Changing a minibinder against a phage tail protein

The target is a phage tail protein from Hyphomicrobiales, possibly a single domain of it: MMRDLASNIAVRPVIVPAANADLGSTPLVGTVIDGLGFNSLVYAIVLGTLSDADASYTVAIEESDAAGTGFTAVDDKYLTGTEAVAGFDFTDDGETRKLGYRGSKRYTRLTITPTGADSGNSPIAAIAILGNPAVAPVT

The starting minibinder is: DSYDMSLEERADVAIEIGKRLQKEPNVTIEIPAGPNNEQFAKELEEVMKELLGEDKSATIKLVS

Structure prediction before any mutation:
């Protein structure tokens, strides 16, 4: 029997784990995710040891019709969870975050923006999981 | 009946792997069998190989 892949599921790398020493206020900009063919997307974020006690981090999802330009903030009504809940600082090391996207743009990206990460490490990893939670017809 | 994990449950699997990898270099996690879950496992393992390099591994077993 020919194997049919369930084409409604994809996983994508977003932020590669690294020490990210001395970020200051430099954003970690995740890999652009092409949502073509999928109606649902969740970003999953894992925090390592955040070693700068002065740092805080804001998580945002941006969207665009184009892969390389035009990224703007996603209106909160198109997010599952809230960006405020996804924020973190050094007291949250080892924690995780989930942030879903229900908007209509083809491309999205996750951006984590530090403030005050002037010393120490910001080890952060992220992936995207795409799907189509469609209702299958009854046969 | 096939069992399909929700997108949220799939995110929880990925998160659990990430949390365990902070404590140990090689992680095995079990998820329910099913064709959609098999595809998810293949996709996630591929991404984990890309992200983890040679020092860590994640293996996803399908169980019925």
């Amino acid at each position: 029997m020919m194997r049919d892949l369930a084409s409604n599921i994809a996983v994508r790398p977003v932020i590669v784990p690294a020490a990210n020493a001395d970020l200051g206020s430099t954003p970690l900009v995740g890999t652009v995710i092409d949502g073509l063919g999928f109606n649902s997307l969740v970003y999953a974020i894992v925090l390592g040891t955040l070693s700068d006690a002065d740092a805080s981090y804001t998580v945002a999802i941006e969207e665009s019709d184009a892969a390389g330009t035009g990224f703007t903030a996603v209106d909160d009504k198109y997010l599952t969870g809230t960006e405020a809940v996804a924020g973190f600082d050094f007291t949250d090391d080892g924690e995780t975050r989930k942030l879903g996207y229900r908007g209509s743009k083809r491309y999205t990206r996750l951006t984590i923006t530090p403030t005050g990460a002037d010393s120490g490490n910001s080890p952060i990893a992220a992936i995207a999981i795409l799907g189509n939670p469609a209702v299958a017809p009854v046969t | 009946d096939s069992y399909d994990m929700s997108l949220e449950e799939r995110a929880d699997v990925a998160i659990e792997i990430g949390k365990r990898l902070q404590k140990e270099p090689n992680v095995t996690i079990e998820i329910p069998a099913g064709p959609n879950n098999e595809q998810f496992a293949k996709e996630l393992e591929e991404v984990m190989k890309e992200l983890l390099g040679e020092d860590k591994s994640a293996t996803i077993k399908l169980v019925s």

All structures and binding outcomes here come from computation, and none has been measured.

The binder bearing L52Y is predicted to engage the target more tightly than the starting design does. Leu52, in the binder's second helix, has no lasting contact, whereas tyrosine reaches target Pro17. Aromatic rings stack well on proline, which plausibly explains the gain. Nearby, binder Val47 picks up target Ile127 and binder Leu51 lets go of target Val16. This mutant becomes the running best.

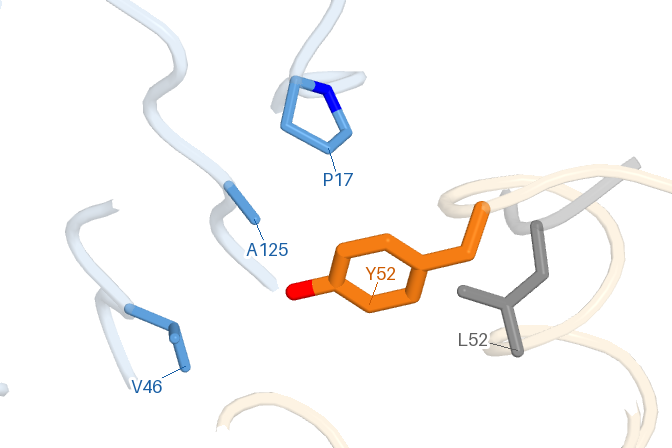
L52Y beside target Pro17, Val46 and Ala125, with the old side chain gray, the new one orange and target residues blue. The close-ups each come from a single predicted structure, whose polar contacts are dashed; only those that persist from model to model count as bonds in the text.

For the E8D, D12E and Q22W mutant, predicted binding stays about level. All three sit in the binder's first helix. The acids at 8 and 12 keep their salt bridges to target Lys98, which seems to accept either chain length. Gln22 only grazes the target, while tryptophan lies against its Pro17, Leu47, Gly48 and Pro123 and hydrogen-bonds to its Val46 backbone. However, binder Tyr52 loses target Pro17 and binder Ala14 loses target Ile127, perhaps cancelling any benefit. The changes are not kept.

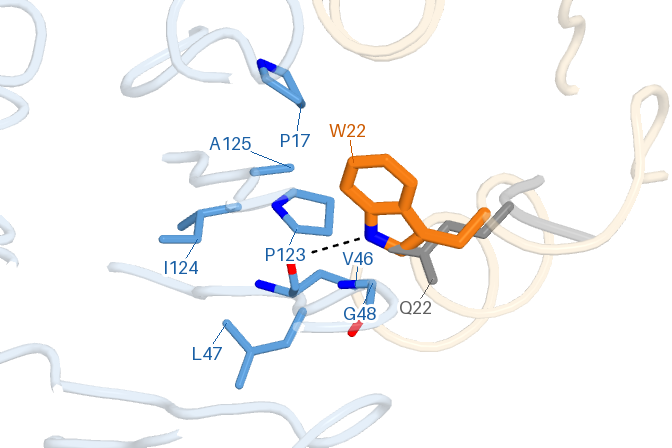
Q22W with target Pro17, Val46, Leu47, Gly48 and Pro123.

The V47T mutant looks, in the model, like neither a better nor a worse binder than the running best. Binder Val47, in the second helix, rests on target Val11, Arg12, Pro13 and Ile127. Threonine has nearly the same shape and keeps all but Arg12, adding a hydrogen bond to the Val11 backbone. That bond may just repay the cost of burying a hydroxyl. Valine stays.

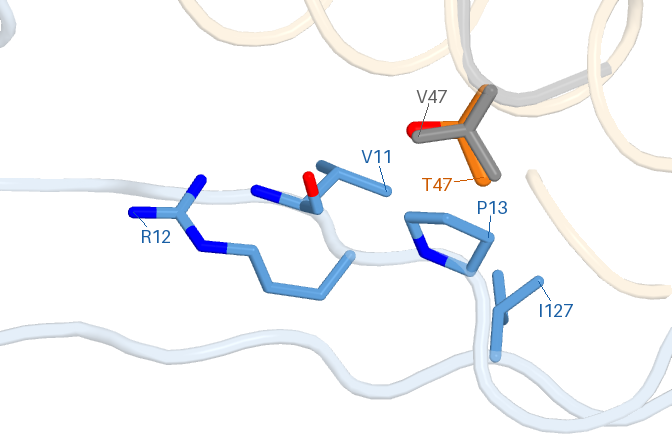
V47T with target Val11, Arg12, Pro13 and Ile127.

Incorporating I15N, Q39T and V47F is expected to reduce affinity sharply. The mutant cannot be placed reliably on the target, so only the old contacts offer clues. Binder Ile15 lies on target Ala44, Thr96 and Lys98, binder Gln39 hydrogen-bonds to the backbone of target Ile9, and binder Val47 sits against the target stretch from Val11 to Pro13. Asparagine may be too polar for its site, threonine too short or phenylalanine too bulky, but their effects cannot be separated. All are discarded.

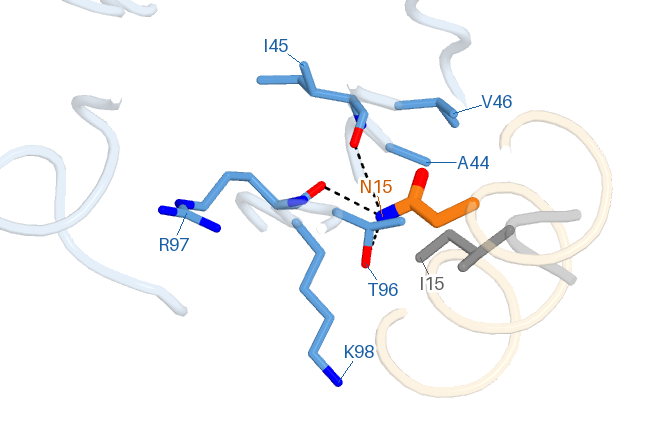
I15N with target Ala44, Val46, Thr96 and Lys98.

The predicted effect of Q22E, L44I and V47I together is unfavorable. Binder residue 22 remains at the fringe as glutamate, and Ile44 meets target Val11 as leucine did. Binder Ile47 holds target Val11, Arg12 and Pro13 but loses Ile127. These modest differences do not clearly account for the decline, and the running best stands.

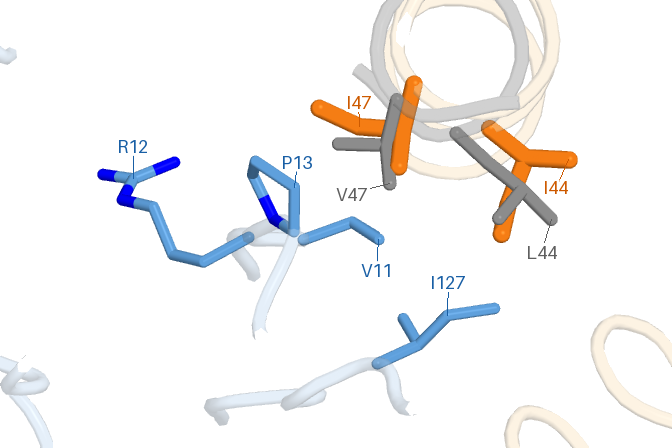
V47I and L44I with target Val11, Arg12, Pro13 and Ile127.

In this binder, F40A, E50G and L51F greatly reduce modelled binding, leaving no trustworthy arrangement of the complex. All fall in the second helix, where Phe40 covers target Ile9 and Val11, Glu50 leans on target Pro13, and Leu51 spans target Pro13, Pro17 and Ile127. Alanine removes a large hydrophobic surface, glycine tends to loosen a helix, and a ring at 51 may crowd its site. Any of these could contribute, and none is retained.

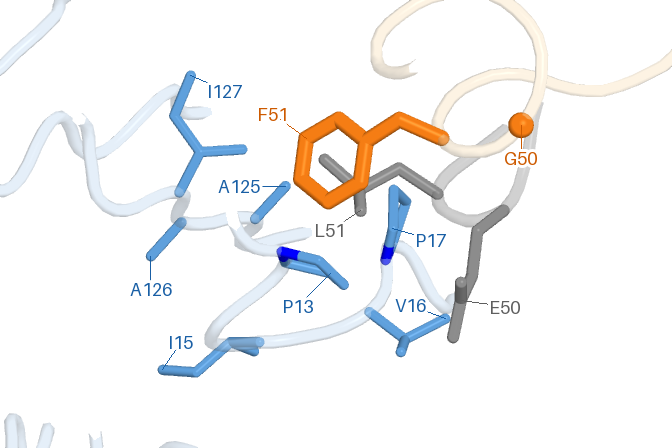
L51F and E50G with target Pro13, Pro17 and Ile127.

The binder bearing E43S, L51V and Y52N is predicted to hold the target less tightly than the running best does. Binder Glu43 lies along target Ala10 and Val11, hydrogen-bonds to the Val11 backbone and forms a salt bridge with target Arg12. Serine merely rests against Val11. Further along the helix, Val51 keeps only target Pro13, and Asn52 gives up the tyrosine's hold on target Pro17. Polar anchoring and packing both shrink, which likely explains the loss, and the mutant is dropped.

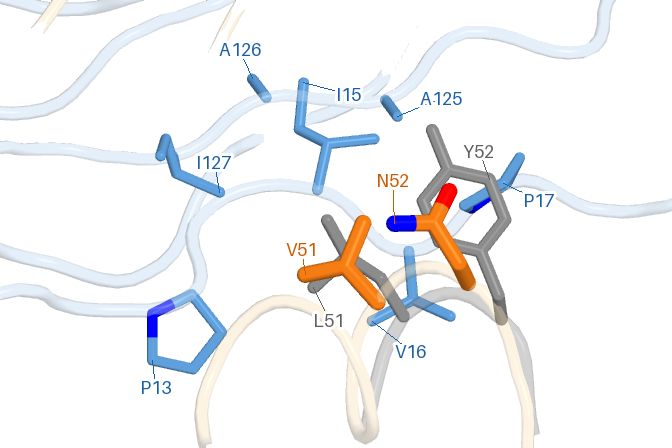
L51V and Y52N with target Pro13, Pro17 and Ile127.

For the G18M, N36S and Q39R mutant, computed binding improves. Gly18, in the binder's first helix, scarcely reaches target Val46, but methionine extends across Val46, Ala125 and Ile127. Filling that hydrophobic patch is an attractive explanation, though it is not tested alone. Binder residue 36 stays peripheral, and Arg39 lies against target Ile9 where glutamine bonded to its backbone. Binder Ile15 gains target Val46 and binder Glu8 settles against target Lys98, while binder Ala14 and Val47 lose target Ile127. All three changes join the running best.

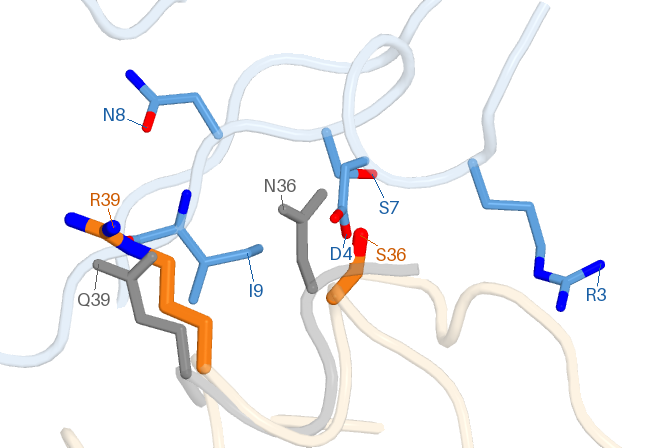
Q39R and N36S with target Ser7, Asn8 and Ile9.

The E8W, S36P and L44R mutant looks like a worse binder than the running best in the prediction. Binder Trp8 spreads over target Val42, Thr80, Lys98 and Leu99, but sacrifices the salt bridge to Lys98. Binder Pro36 stays marginal, and Arg44 still meets target Val11, now bringing a charge to a hydrophobic spot. The lost ion pair, that charge or proline's backbone constraints may outweigh the wider packing. The changes are left behind.

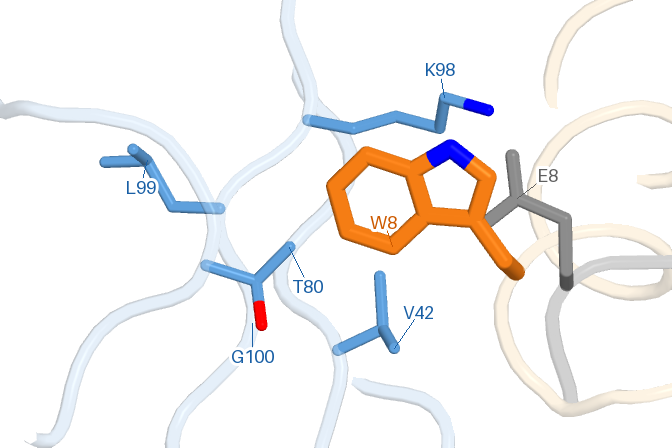
E8W with target Val42, Thr80, Lys98 and Leu99.

Incorporating V47T into the current running best is not expected to alter affinity appreciably. Threonine again hydrogen-bonds to the backbone of target Val11 and stays against Val11 and Pro13, while losing Arg12. Binder Gln22 also loses a hydrogen bond to the backbone of target Gly48. This site seems to tolerate a hydroxyl without rewarding it, so valine remains.

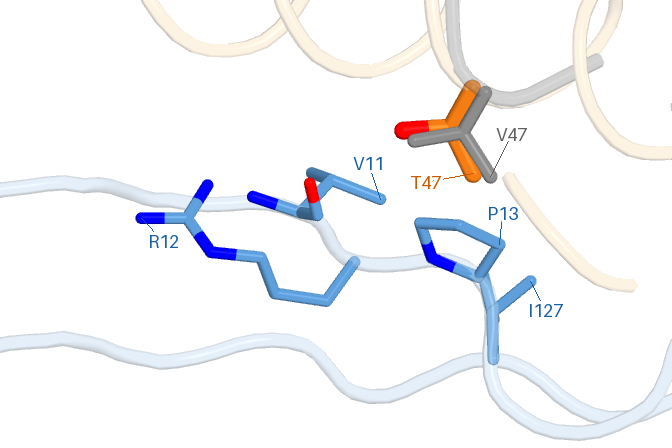
V47T with target Val11, Arg12, Pro13 and Ile127.

The modelled effect of L7Y, R39F and Y52W is unfavorable. Leu7, early in the binder's first helix, nestles among target Ser40, Leu41, Val42 and Ile129, whereas tyrosine retains only Ser40 and Val42. The other rings extend their reach, Phe39 to target Ala6 and Trp52 to target Ala125. Yet binder Glu8, Arg10 and Ile15 each lose some packing, suggesting that the first helix seats less well, possibly because of the tyrosine. The mutant is set aside.

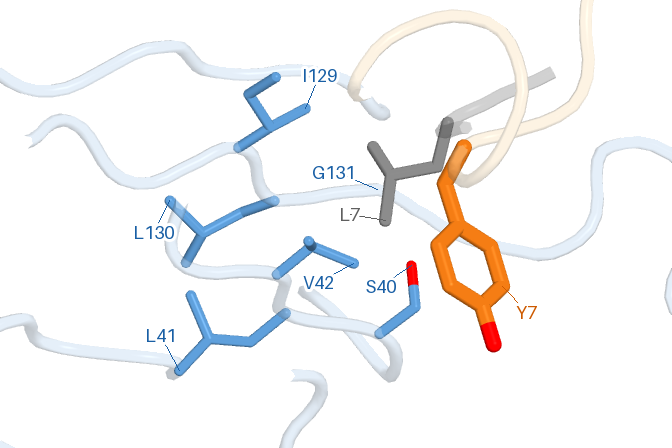
L7Y with target Ser40, Leu41, Val42 and Ile129.

In this binder, L7M, M18V and F40V weaken predicted binding severely. Met7 leaves the leucine's site for target Gly131, Val18 reaches only target Val46, and Val40 no longer holds target Ile9 or Val11. The salt bridge from binder Glu43 to target Arg12 disappears too. Hydrophobic character alone is apparently insufficient when the side chains lack the shape or reach to fit. None is carried forward.

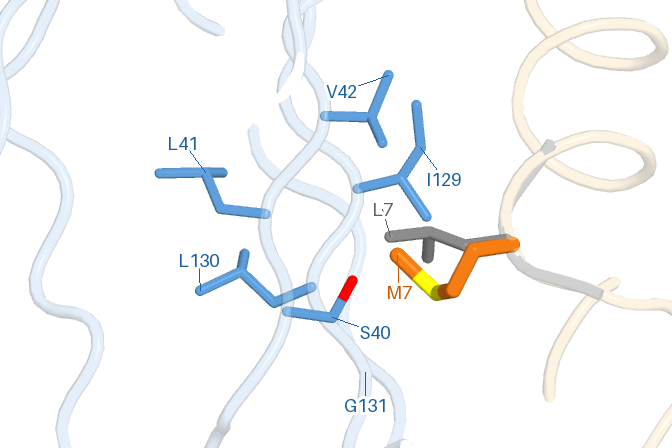
L7M with target Ser40, Leu41, Val42, Ile129 and Gly131.

The binder bearing N26E is predicted to engage the target about as tightly as the running best does. Residue 26 sits in the binder's first strand and makes no persistent contact as either amide or acid. The bond from binder Gln22 to target Gly48 lapses again, apparently at little cost. Asparagine stays.

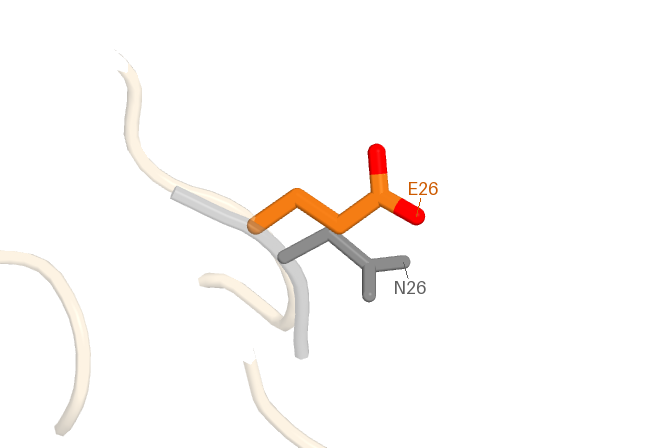
N26E, with no target residue near enough to draw.

For the D4E mutant, computed binding is essentially unchanged. In the loop before the binder's first helix, aspartate brushes target Ser7 and glutamate brushes target Asn132 instead. Neither seems close enough to matter, and the Gln22 bond is once more absent. The change is not adopted.

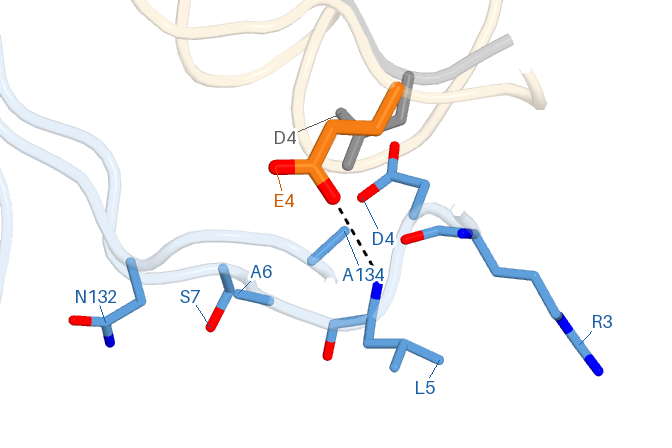
D4E with target Ser7 and Asn132.

The S2W, I15L and G34S mutant is predicted to be a better binder than the running best. Binder Leu15 keeps the isoleucine's contacts with target Ala44, Thr96 and Lys98, and exchanges Val46 for Ile45. Binder Lys19 takes up target Val46, while binder Glu8 loses some packing on target Lys98. Leucine may fit better and is a stronger helix former. Trp2 and Ser34 sit in binder loops without steady target contact, but could act indirectly, so the credit remains shared. This becomes the running best.

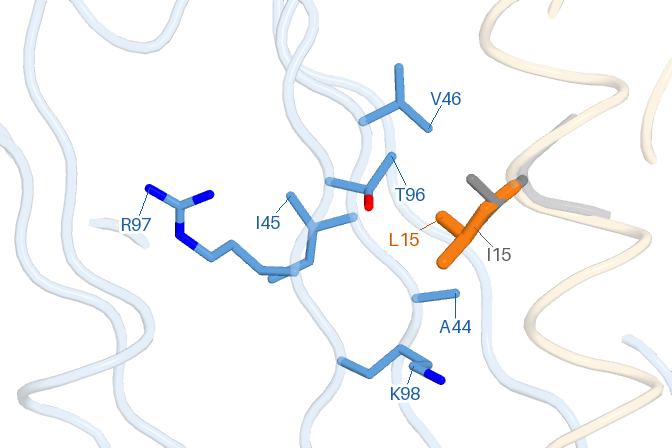
I15L with target Ala44, Ile45, Val46, Thr96 and Lys98.

Incorporating L51V is expected to leave affinity about where it is. The shorter side chain keeps target Pro13 and Pro17 but loses Ile127, and binder Glu50 slips off Pro13. This tolerance hints that the earlier decline with E43S, L51V and Y52N owed more to the other two changes, although the background differs. Leucine is retained.

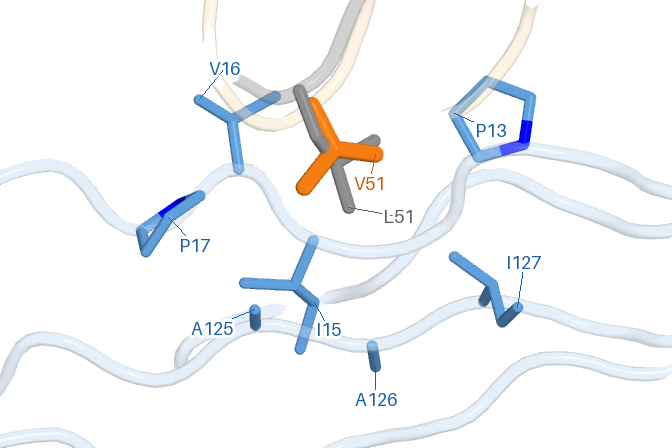
L51V with target Pro13, Pro17 and Ile127.

The best design overall carries S2W, I15L, G18M, G34S, N36S, Q39R and L52Y. It is predicted to bind far better than the starting design, with a confidently modelled interface.

Its sequence is: DWYDMSLEERADVALEIMKRLQKEPNVTIEIPASPSNERFAKELEEVMKELYGEDKSATIKLVS

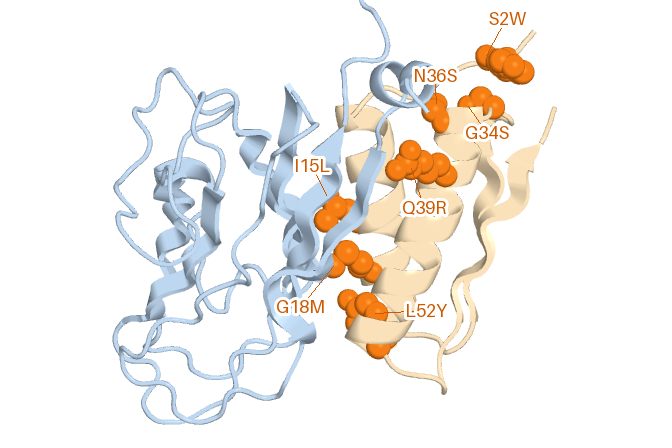
The final complex, with the target pale blue, the binder pale orange and side chains that differ from the start as orange spheres.

The predictions favor two helices laid across the target's largely hydrophobic strands. On the binder's first helix, they favor leucine at 7 against target Leu41, Val42 and Ile129, leucine at 15 over target Ala44 and Ile45, and a long nonpolar side chain at 18 reaching target Val46, Ala125 and Ile127. Acids at binder positions 8 and 12, of either length, pair with target Lys98.

On the second helix, they favor phenylalanine at 40 and leucine at 44 over the target's Ile9 and Val11 patch, with glutamate at 43 engaging the target's Val11 backbone and Arg12. Valine or threonine suits 47, leucine or valine suits 51, and tyrosine at 52 against target Pro17 is the only gain traced to a single change.

They disfavor mutants that shrink the side chains at 18, 40 or 43, replace Leu7, put polar groups at 15 or 44, remove the acid at 8, or place rings at 47 or 51, though each warning comes from combined changes. Extra contact area alone does not ensure better predicted binding, and the acidic substitutions at peripheral positions 4 and 26 offer no apparent benefit.